Researcher: The target is an MmcQ/YjbR family DNA-binding protein from Vibrionaceae, and the site is a mostly helical surface. The binder is an antibody Fv.

Target: MCDEESRVIRNEYIDYLLAKPCCEDSFPFGPEAHVFKVFNKMFALIGYRNEQLSITLKAAPEDVTFLTEEFTSIERGYHMNKKHWITITPSSDITVSMIEAWIDDSYSLVTSKLTKLEKSQIKK

Starting design: VH: QITLKESGPTLVKPTQTLTLTCTFSGFSFDRGSVRISWIRQPPGKALEWLASIRPTDFKTYNPSLKSRLTVTKDTSKNQVVLTMTNMDPVDTATYYCARTYAFSIDYWGQGTLVTVSS VL: DIQMTQSPSSLSTSVGDRVTITCRASQDDDIVVAWYQQKPGKAPKLLIYDDDTLQSGVASRFSGSGSGTDFTFTISSLQPEDVATYFCQQKYSYPATFGQGTKLEIK

Backbone model:
Amino acid sequence: MCDEESRVIRNEYIDYLLAKPCCEDSFPFGPEAHVFKVFNKMFALIGYRNEQLSITLKAAPEDVTFLTEEFTSIERGYHMNKKHWITITPSSDITVSMIEAWIDDSYSLVTSKLTKLEKSQIKK
Amino acid sequence: QITLKESGPTLVKPTQTLTLTCTFSGFSFDRGSVRISWIRQPPGKALEWLASIRPTDFKTYNPSLKSRLTVTKDTSKNQVVLTMTNMDPVDTATYYCARTYAFSIDYWGQGTLVTVSS
Amino acid sequence: DIQMTQSPSSLSTSVGDRVTITCRASQDDDIVVAWYQQKPGKAPKLLIYDDDTLQSGVASRFSGSGSGTDFTFTISSLQPEDVATYFCQQKYSYPATFGQGTKLEIK
């Protein structure tokens, strides 16, 4: 994948993540670990593994099981609770639409456990 | 207006294969957290989730029934099809198709009663 | 599979009364709960999702709370049109499972 195409794809995912209500980003572990939070709870991490783009997301346990079995490019979360997190290395069998759907799922999982007040600030 | 409607046979014999079609409208089935789900309710009993399908063709099945279930979609017709093999009288139930958003079922079809008897 | 056990299985009470229904999960699997209303011969209707979030268009007398394994659904002041069976559903544990239901009647 050329540098320009990789940079465009990474930026597209960053823009999609930043568009989530009340999303805040940071680089707590340096420039190669871009963390996205909602009310201080992480729902996404964009980074690199073996010089390849990686995206770490929270997922429902059934999705963790099925996705890691279905796609060799999806693993249980690195340095995360392996029951609830996946790490995706984008590949030719994974579309932007699929990753955006998994981003939506991660955001929904994390926001479902916020306080009632915090949830009310996101609904608008 | 979001609508979903189940269609198919109302009576099947034991061992036969059930095929139900969900026809839906009023929302885009092309991205996001939307799924079409199949849920059944035996008379007087709890609801049971059967299967779900995403616009990306990603499918999930209730593990207790997985060997008997197939779910497919035809996006051009706004249809999702459930197939359930080897029907038994215990499978008598009202079968619903439904929209699932972010793992919650926010719109339900009216349901179709399927009776399995000889 | 996580079993969702509702309590009580049936309840008969008066218009204006506060109604409380509980669901208990068989184990703590980091779940959230939705609550549905089902009238006889009809499909379920979503009332509450993510434990305590009211679905759009649903009356404010309905509410939900709870966490871990213990979840509660409340009708603050029972109305005649609230006669129905109420179900909880857990999500985020595979497979999704429903409570057996609580039949609510008016004396």
């Amino acid at each position: 994948m050329c540098d320009e195409e990789s940079r465009v794809i990474r930026n597209e995912y960053i823009d999609y993540l930043l568009a989530k209500p009340c999303c805040e980003d940071s680089f707590p572990f340096g420039p190669e670990a871009h963390v996205f939070k909602v009310f201080n709870k992480m729902f996404a991490l964009i980074g690199y593994r073996n010089e390849q783009l990686s995206i770490t997301l929270k997922a429902a346990p059934e999705d963790v099981t099925f996705l890691t079995e279905e796609f060799t490019s999806i693993e249980r979360g690195y340095h995360m609770n392996k029951k609830h997190w996946i790490t995706i290395t984008p590949s030719s069998d994974i579309t932007v639409s699929m990753i955006e759907a998994w981003i939506d799922d991660s955001y929904s999982l994390v926001t479902s456990k916020l306080t009632k007040l915090e949830k009310s600030q996101i609904k608008k | 207006q979001i609508t979903l409607k189940e269609s198919g046979p109302t009576l099947v014999k034991p061992t036969q294969t059930l095929t139900l079609t969900c026809t839906f409208s009023g929302f885009s089935f092309d991205r996001g957290s939307v799924r079409i789900s199949w849920i059944r309710q035996p008379p007087g009993k709890a609801l049971e989730w059967l299967a779900s399908i995403r616009p990306t063709d990603f499918k999930t099945y209730n593990p207790s029934l997985k060997s008997r279930l197939t779910v497919t979609k035809d996006t051009s017709k706004n249809q999702v099809v459930l197939t359930m093999t080897n029907m038994d009288p215990v499978d008598t139930a009202t079968y619903y198709c439904a929209r699932t958003y972010a793992f919650s079922i926010d719109y339900w079809g009216q349901g179709t009663l399927v009776t399995v008897s000889s | 599979d996580i079993q969702m056990t509702q309590s009580p299985s049936s309840l008969s009470t008066s218009v204006g009364d506060r109604v409380t229904i509980t669901c208990r999960a068989s184990q703590d699997d980091d779940i959230v709960v939705a609550w549905y209303q089902q009238k006889p011969g009809k499909a379920p209707k979503l009332l509450i999702y993510d434990d305590d979030t009211l679905q759009s268009g649903v009356a404010s007398r309905f509410s939900g709370s709870g966490s871990g394994t213990d979840f509660t659904f409340t009708i603050s002041s029972l109305q005649p049109e609230d006669v129905a069976t109420y179900f909880c559903q857990q999500k985020y544990s595979y497979p999704a499972t429903f409570g057996q239901g609580t039949k609510l009647e008016i004396k």

Modeller: Every structure and outcome here is computed, not measured. H: and L: mark the binder's heavy and light chains, each numbered sequentially; target residues have no prefix. Each step is compared with the incumbent, the best design so far.

Researcher: What does H:p.Phe58Leu + L:p.Ala96Ser do?

Modeller: It scores above the start and becomes the incumbent. In CDR-H2, H:Phe58 lies against Phe66 and Leu67, while the smaller leucine keeps only Leu67. Position L:96 makes no lasting contact either way, so the contacts don't explain the gain.

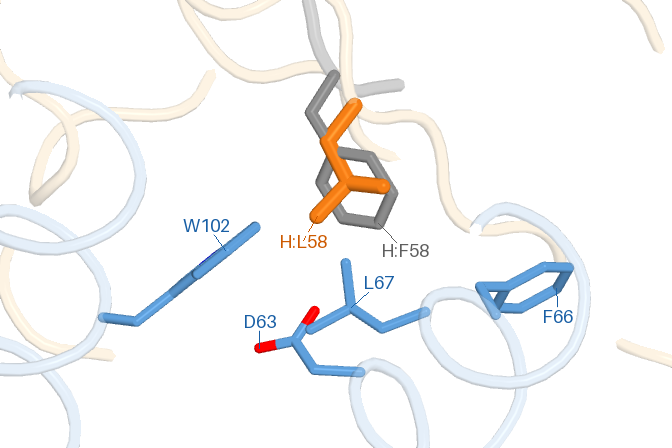
H:p.Phe58Leu with Asp63, Phe66, Leu67 and Trp102, showing the old side chain in gray, the new in orange and target residues in blue. Only one of the repeated predictions is pictured each time, with dashes for its possible hydrogen bonds; the description keeps to bonds found in a majority of the models.

Researcher: And L:p.Asp52Ser?

Modeller: Predicted affinity decreases sharply. L:Asp52 in CDR-L2 forms a salt bridge with Lys119, and with serine no reliable complex emerges. The negative charge probably matters here.

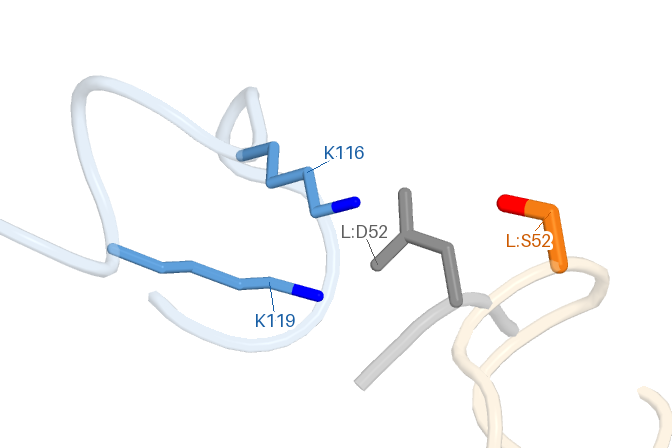
L:p.Asp52Ser with Lys116 and Lys119.

Researcher: What about H:p.Phe103Asn + L:p.Asp52Tyr + L:p.Tyr94Leu?

Modeller: It scores far below the incumbent, with no dependable pose. The swaps remove the charge facing Lys119 and two rings: H:Phe103 against Ala60, Asp105, Ser108 and Leu109, and L:Tyr94 against Pro61, Glu62 and Phe66. Any of these losses could contribute.

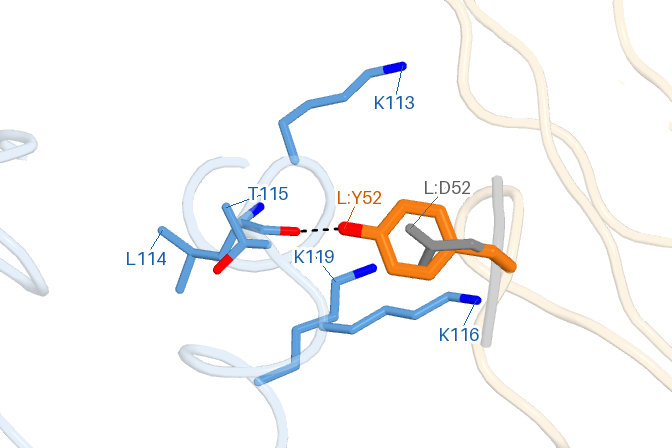
L:p.Asp52Tyr with Lys113, Lys116 and Lys119.

Researcher: How does H:p.Ala102Pro + L:p.Asp29Leu + L:p.Ser93Pro fare?

Modeller: Predicted affinity decreases greatly, and the binder's placement is uncertain. H:Ala102 and L:Ser93 only graze Ser108 and Pro61, respectively, but prolines may distort their loops. Leucine also cannot keep L:Asp29's salt bridge to Lys83.

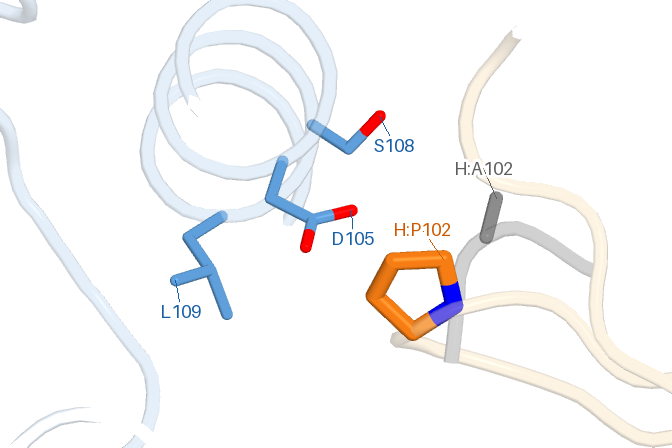
H:p.Ala102Pro with Asp105, Ser108 and Leu109.

Researcher: And L:p.Thr53Trp?

Modeller: Predicted affinity increases, and the swap is kept. Threonine in CDR-L2 just brushes Lys119 and Lys123, whereas tryptophan rests against Lys116, Lys119, Ser120 and Lys123. Its broad ring probably suits the lysines' long hydrocarbon stems. L:Asp50 also gains a salt bridge to Lys123, while H:Thr60 leaves Glu62.

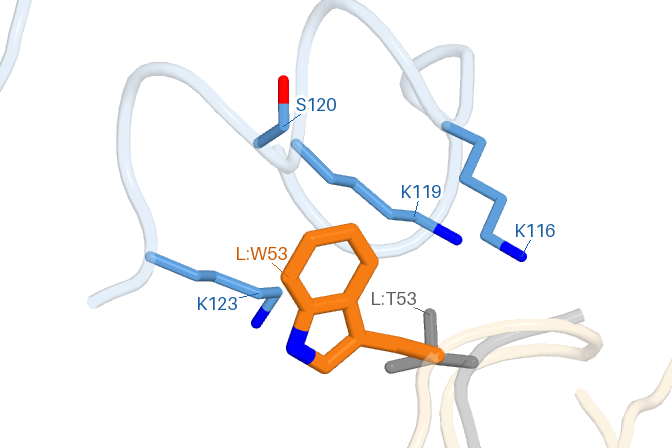
L:p.Thr53Trp with Lys116, Lys119, Ser120 and Lys123.

Researcher: What comes of H:p.Arg54Gln + L:p.Asp52Thr?

Modeller: This step scores far below the incumbent and yields no trustworthy pose. H:Arg54 pairs with Asp63 and Asp105, and L:Asp52 with Lys119. Both replacements are neutral, so lost charge pairing is a likely cause.

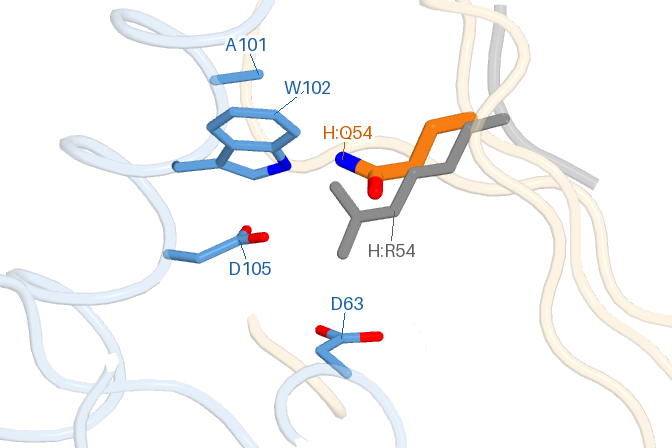
H:p.Arg54Gln with Asp63, Ala101, Trp102 and Asp105.

Researcher: And H:p.Leu58Asp + L:p.Asp30Phe + L:p.Asp52Asn?

Modeller: It scores below the incumbent. H:58 loses its hydrophobic contact with Leu67. In CDR-L1, L:30 trades a salt bridge and backbone hydrogen bond with Lys113 for packing against Lys58, Leu109 and Lys113. L:Asn52 holds Lys119 by only a hydrogen bond. A new salt bridge from L:Asp51 to Lys113 apparently cannot compensate.

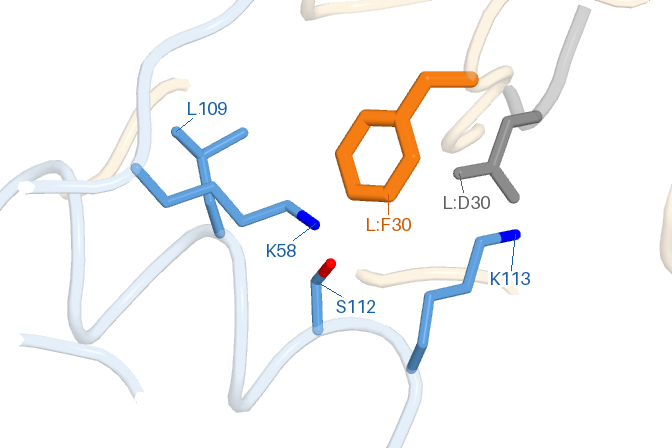
L:p.Asp30Phe with Lys58, Leu109, Ser112 and Lys113.

Researcher: What about H:p.Ser33Thr + L:p.Val32Tyr?

Modeller: Predicted affinity decreases steeply, leaving no credible pose. H:Ser33 skims Ala101, Asp104 and Asp105, and L:Val32 sits against Lys113. Both replacements are larger, so either might crowd the interface.

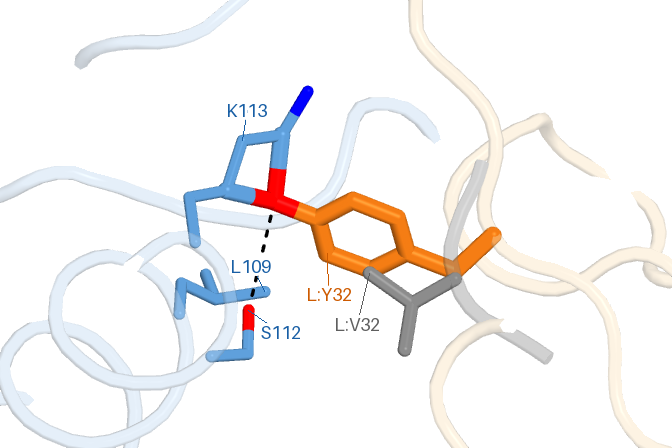
L:p.Val32Tyr with Leu109, Ser112 and Lys113.

Researcher: And H:p.Lys59Arg + H:p.Phe103Tyr + L:p.Tyr94Phe?

Modeller: It scores above the incumbent, and all three swaps carry forward. In CDR-H3, H:Tyr103 keeps Ala60 and Asp105, gives up Ser108 and Leu109, and hydrogen-bonds to Asp63. H:59 still grazes Phe66, and L:94 still meets Glu62. Hydrogen bonds appear from H:Ser33 to Asp105 and L:Tyr49 to Lys123, while L:Asp50 loses Lys123 and L:Tyr92 loses Ser112. Offering a hydroxyl to Asp63 plausibly helps, but no swap is isolated.

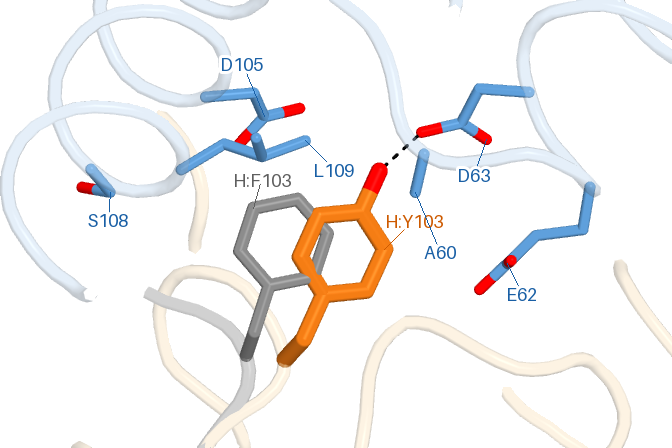
H:p.Phe103Tyr with Ala60, Asp63, Asp105 and Leu109.

Researcher: What does H:p.Thr60Met + L:p.Val32Tyr do?

Modeller: Predicted affinity decreases, and the pose shifts. Methionine gains Phe66, while L:32 moves from Ser112 and Lys113 to Pro61 and His84. Despite other new contacts, H:Arg54 loses Asp63 and L:Asp30 loses its bonds to Lys113, which may outweigh the gains.

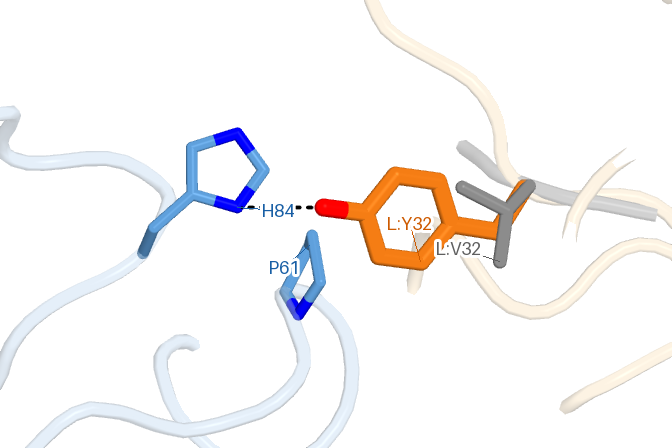
L:p.Val32Tyr with Pro61 and His84, the old binder laid onto the new pose.

Researcher: And H:p.Tyr103Phe + L:p.Phe94Tyr?

Modeller: This double reversal scores below the incumbent. H:103 regains Ser108 and Leu109 but loses its hydrogen bond to Asp63, while L:94 stays on Glu62. H:Arg59 remains, so the reverted pair matters, though their shares are unresolved.

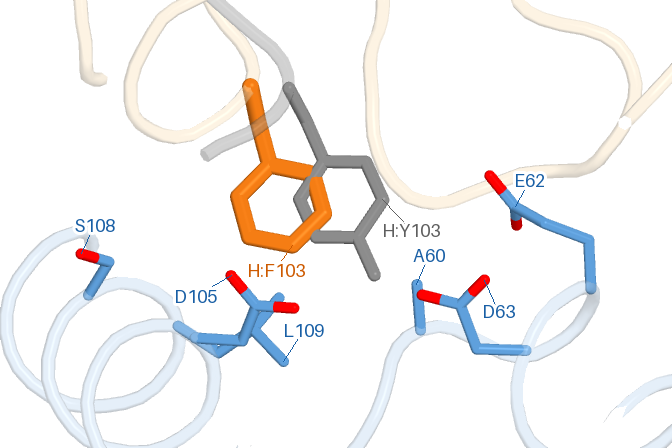
H:p.Tyr103Phe with Asp63, Asp105, Ser108 and Leu109.

Researcher: What about L:p.Val32Tyr alone?

Modeller: It scores far below the incumbent, with no reliable placement. Valine fits against Ser112 and Lys113, where a large ring probably lacks room. That agrees with both earlier steps containing this swap.

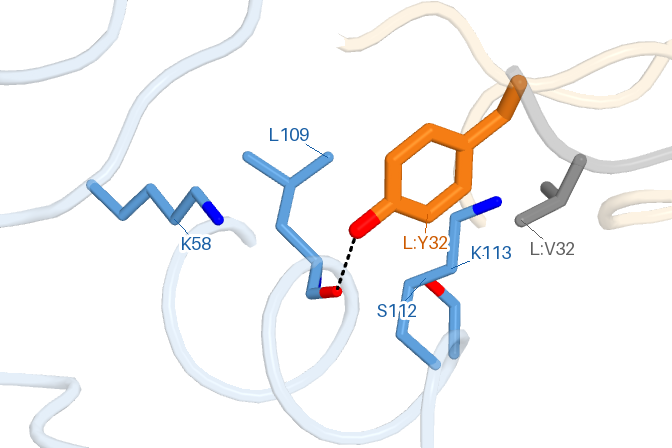
L:p.Val32Tyr with Lys58, Leu109, Ser112 and Lys113.

Researcher: And L:p.Asp30Ser?

Modeller: Predicted affinity decreases sharply. Serine hardly reaches Lys113, losing the salt bridge and backbone hydrogen bond. L:Ile31 picks up a backbone bond to that lysine, apparently a poor substitute, and L:Tyr49 loses its bond to Lys123.

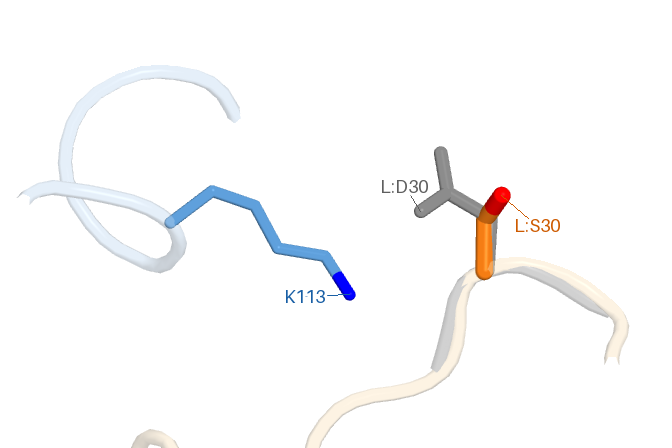
L:p.Asp30Ser with Lys113.

Researcher: How does H:p.Tyr101Met fare?

Modeller: The swap scores below the incumbent. H:Tyr101 in CDR-H3 lightly touches Asp104 and Ser108; methionine has no steady partner, and the L:Tyr49 bond to Lys123 disappears. These contacts explain little, though the ring may support its loop.

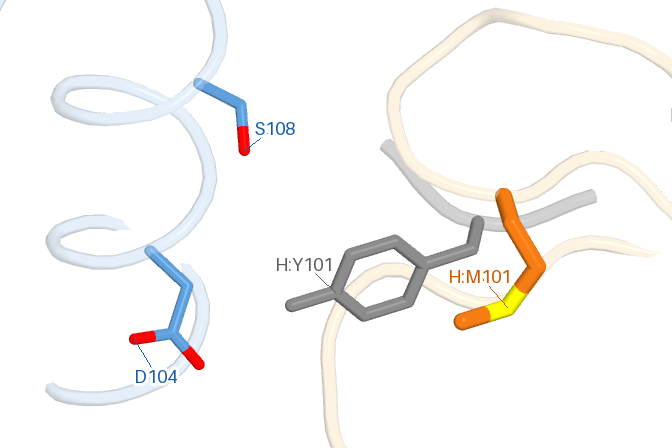
H:p.Tyr101Met with Asp104 and Ser108.

Researcher: And H:p.Thr60Met + H:p.Tyr103Phe + L:p.Phe94Tyr?

Modeller: It scores far below the incumbent, without a dependable pose. The hydroxyl facing Asp63 is gone again, and methionine seems to deepen the double reversal's loss. H:Thr60 has no stable target contact to explain why.

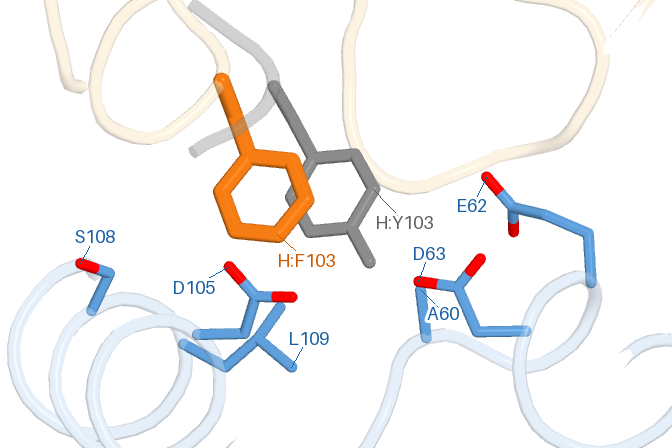
H:p.Tyr103Phe with Ala60, Asp63 and Asp105.

Researcher: What comes of H:p.Leu58Ile + H:p.Tyr103Pro + L:p.Val32Ile?

Modeller: Predicted affinity decreases greatly, and no convincing complex forms. Proline removes the aromatic ring and hydroxyl at Asp63 and may bend CDR-H3. The isoleucines could also disturb H:58, now against Phe66, and L:32, against Ser112 and Lys113.

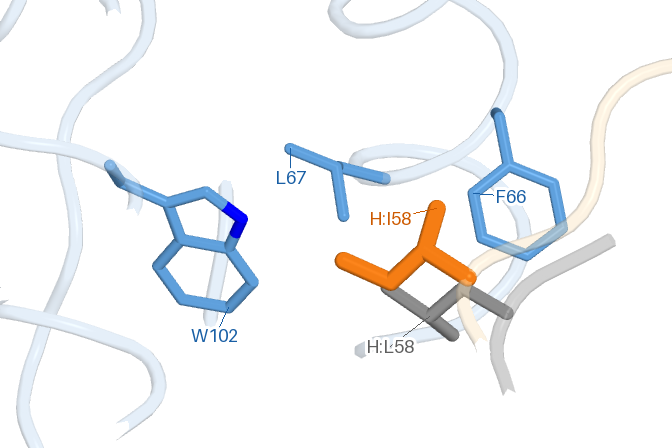
H:p.Leu58Ile with Phe66, Leu67 and Trp102.

Researcher: And L:p.Asp30Trp?

Modeller: It scores below the incumbent. Tryptophan lies against Lys58 and Lys113 but forfeits aspartate's bonds to Lys113, and H:Leu58 loses Phe66. L:Ile31 again gains its backbone bond. The ring's packing may explain why this costs less than serine.

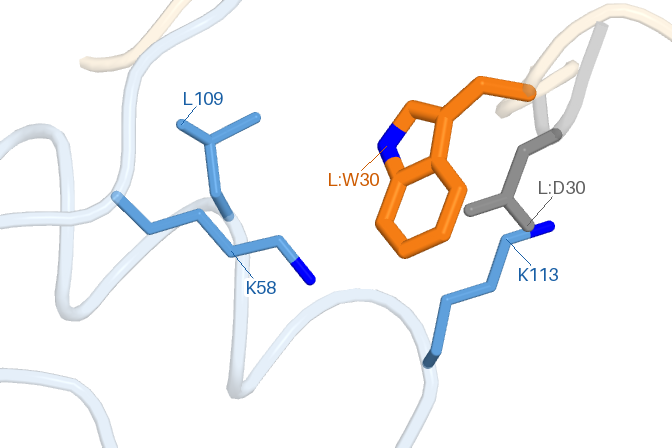
L:p.Asp30Trp with Lys58, Leu109 and Lys113.

Researcher: Which design is best overall?

Modeller: The one carrying H:p.Phe58Leu + H:p.Lys59Arg + H:p.Phe103Tyr + L:p.Thr53Trp + L:p.Tyr94Phe + L:p.Ala96Ser. It scores far above the start, with a confidently predicted interface.

Final design: VH: QITLKESGPTLVKPTQTLTLTCTFSGFSFDRGSVRISWIRQPPGKALEWLASIRPTDLRTYNPSLKSRLTVTKDTSKNQVVLTMTNMDPVDTATYYCARTYAYSIDYWGQGTLVTVSS VL: DIQMTQSPSSLSTSVGDRVTITCRASQDDDIVVAWYQQKPGKAPKLLIYDDDWLQSGVASRFSGSGSGTDFTFTISSLQPEDVATYFCQQKYSFPSTFGQGTKLEIK

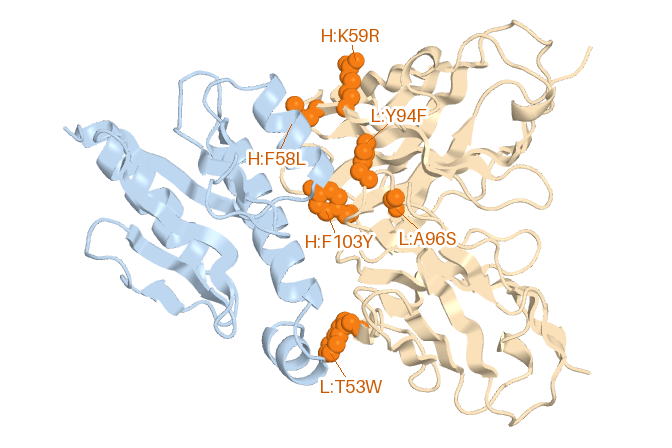
The whole final complex, with the target pale blue, the binder pale orange and side chains that differ from the start as orange spheres.

Researcher: What does this target want from a binder?

Modeller: Along its lysine-rich stretch, the predictions favor aspartates at L:30 and L:52 for Lys113 and Lys119, a broad tryptophan at L:53 and a compact valine at L:32. Single swaps support each, as well as tyrosine at H:101.

At the acidic patch, the favored design pairs H:Arg35 with Asp105, and H:Arg54 and H:Tyr103 with Asp63. Nearby, H:Leu58 covers Phe66 and L:Phe94 meets Glu62. These choices rest on contacts or combined swaps, so they are less certain.

The predictions argue against neutralizing the paired charges or putting a bulky ring at L:32 and, more tentatively, against new prolines in CDR-H3 or CDR-L3 and methionine at H:60.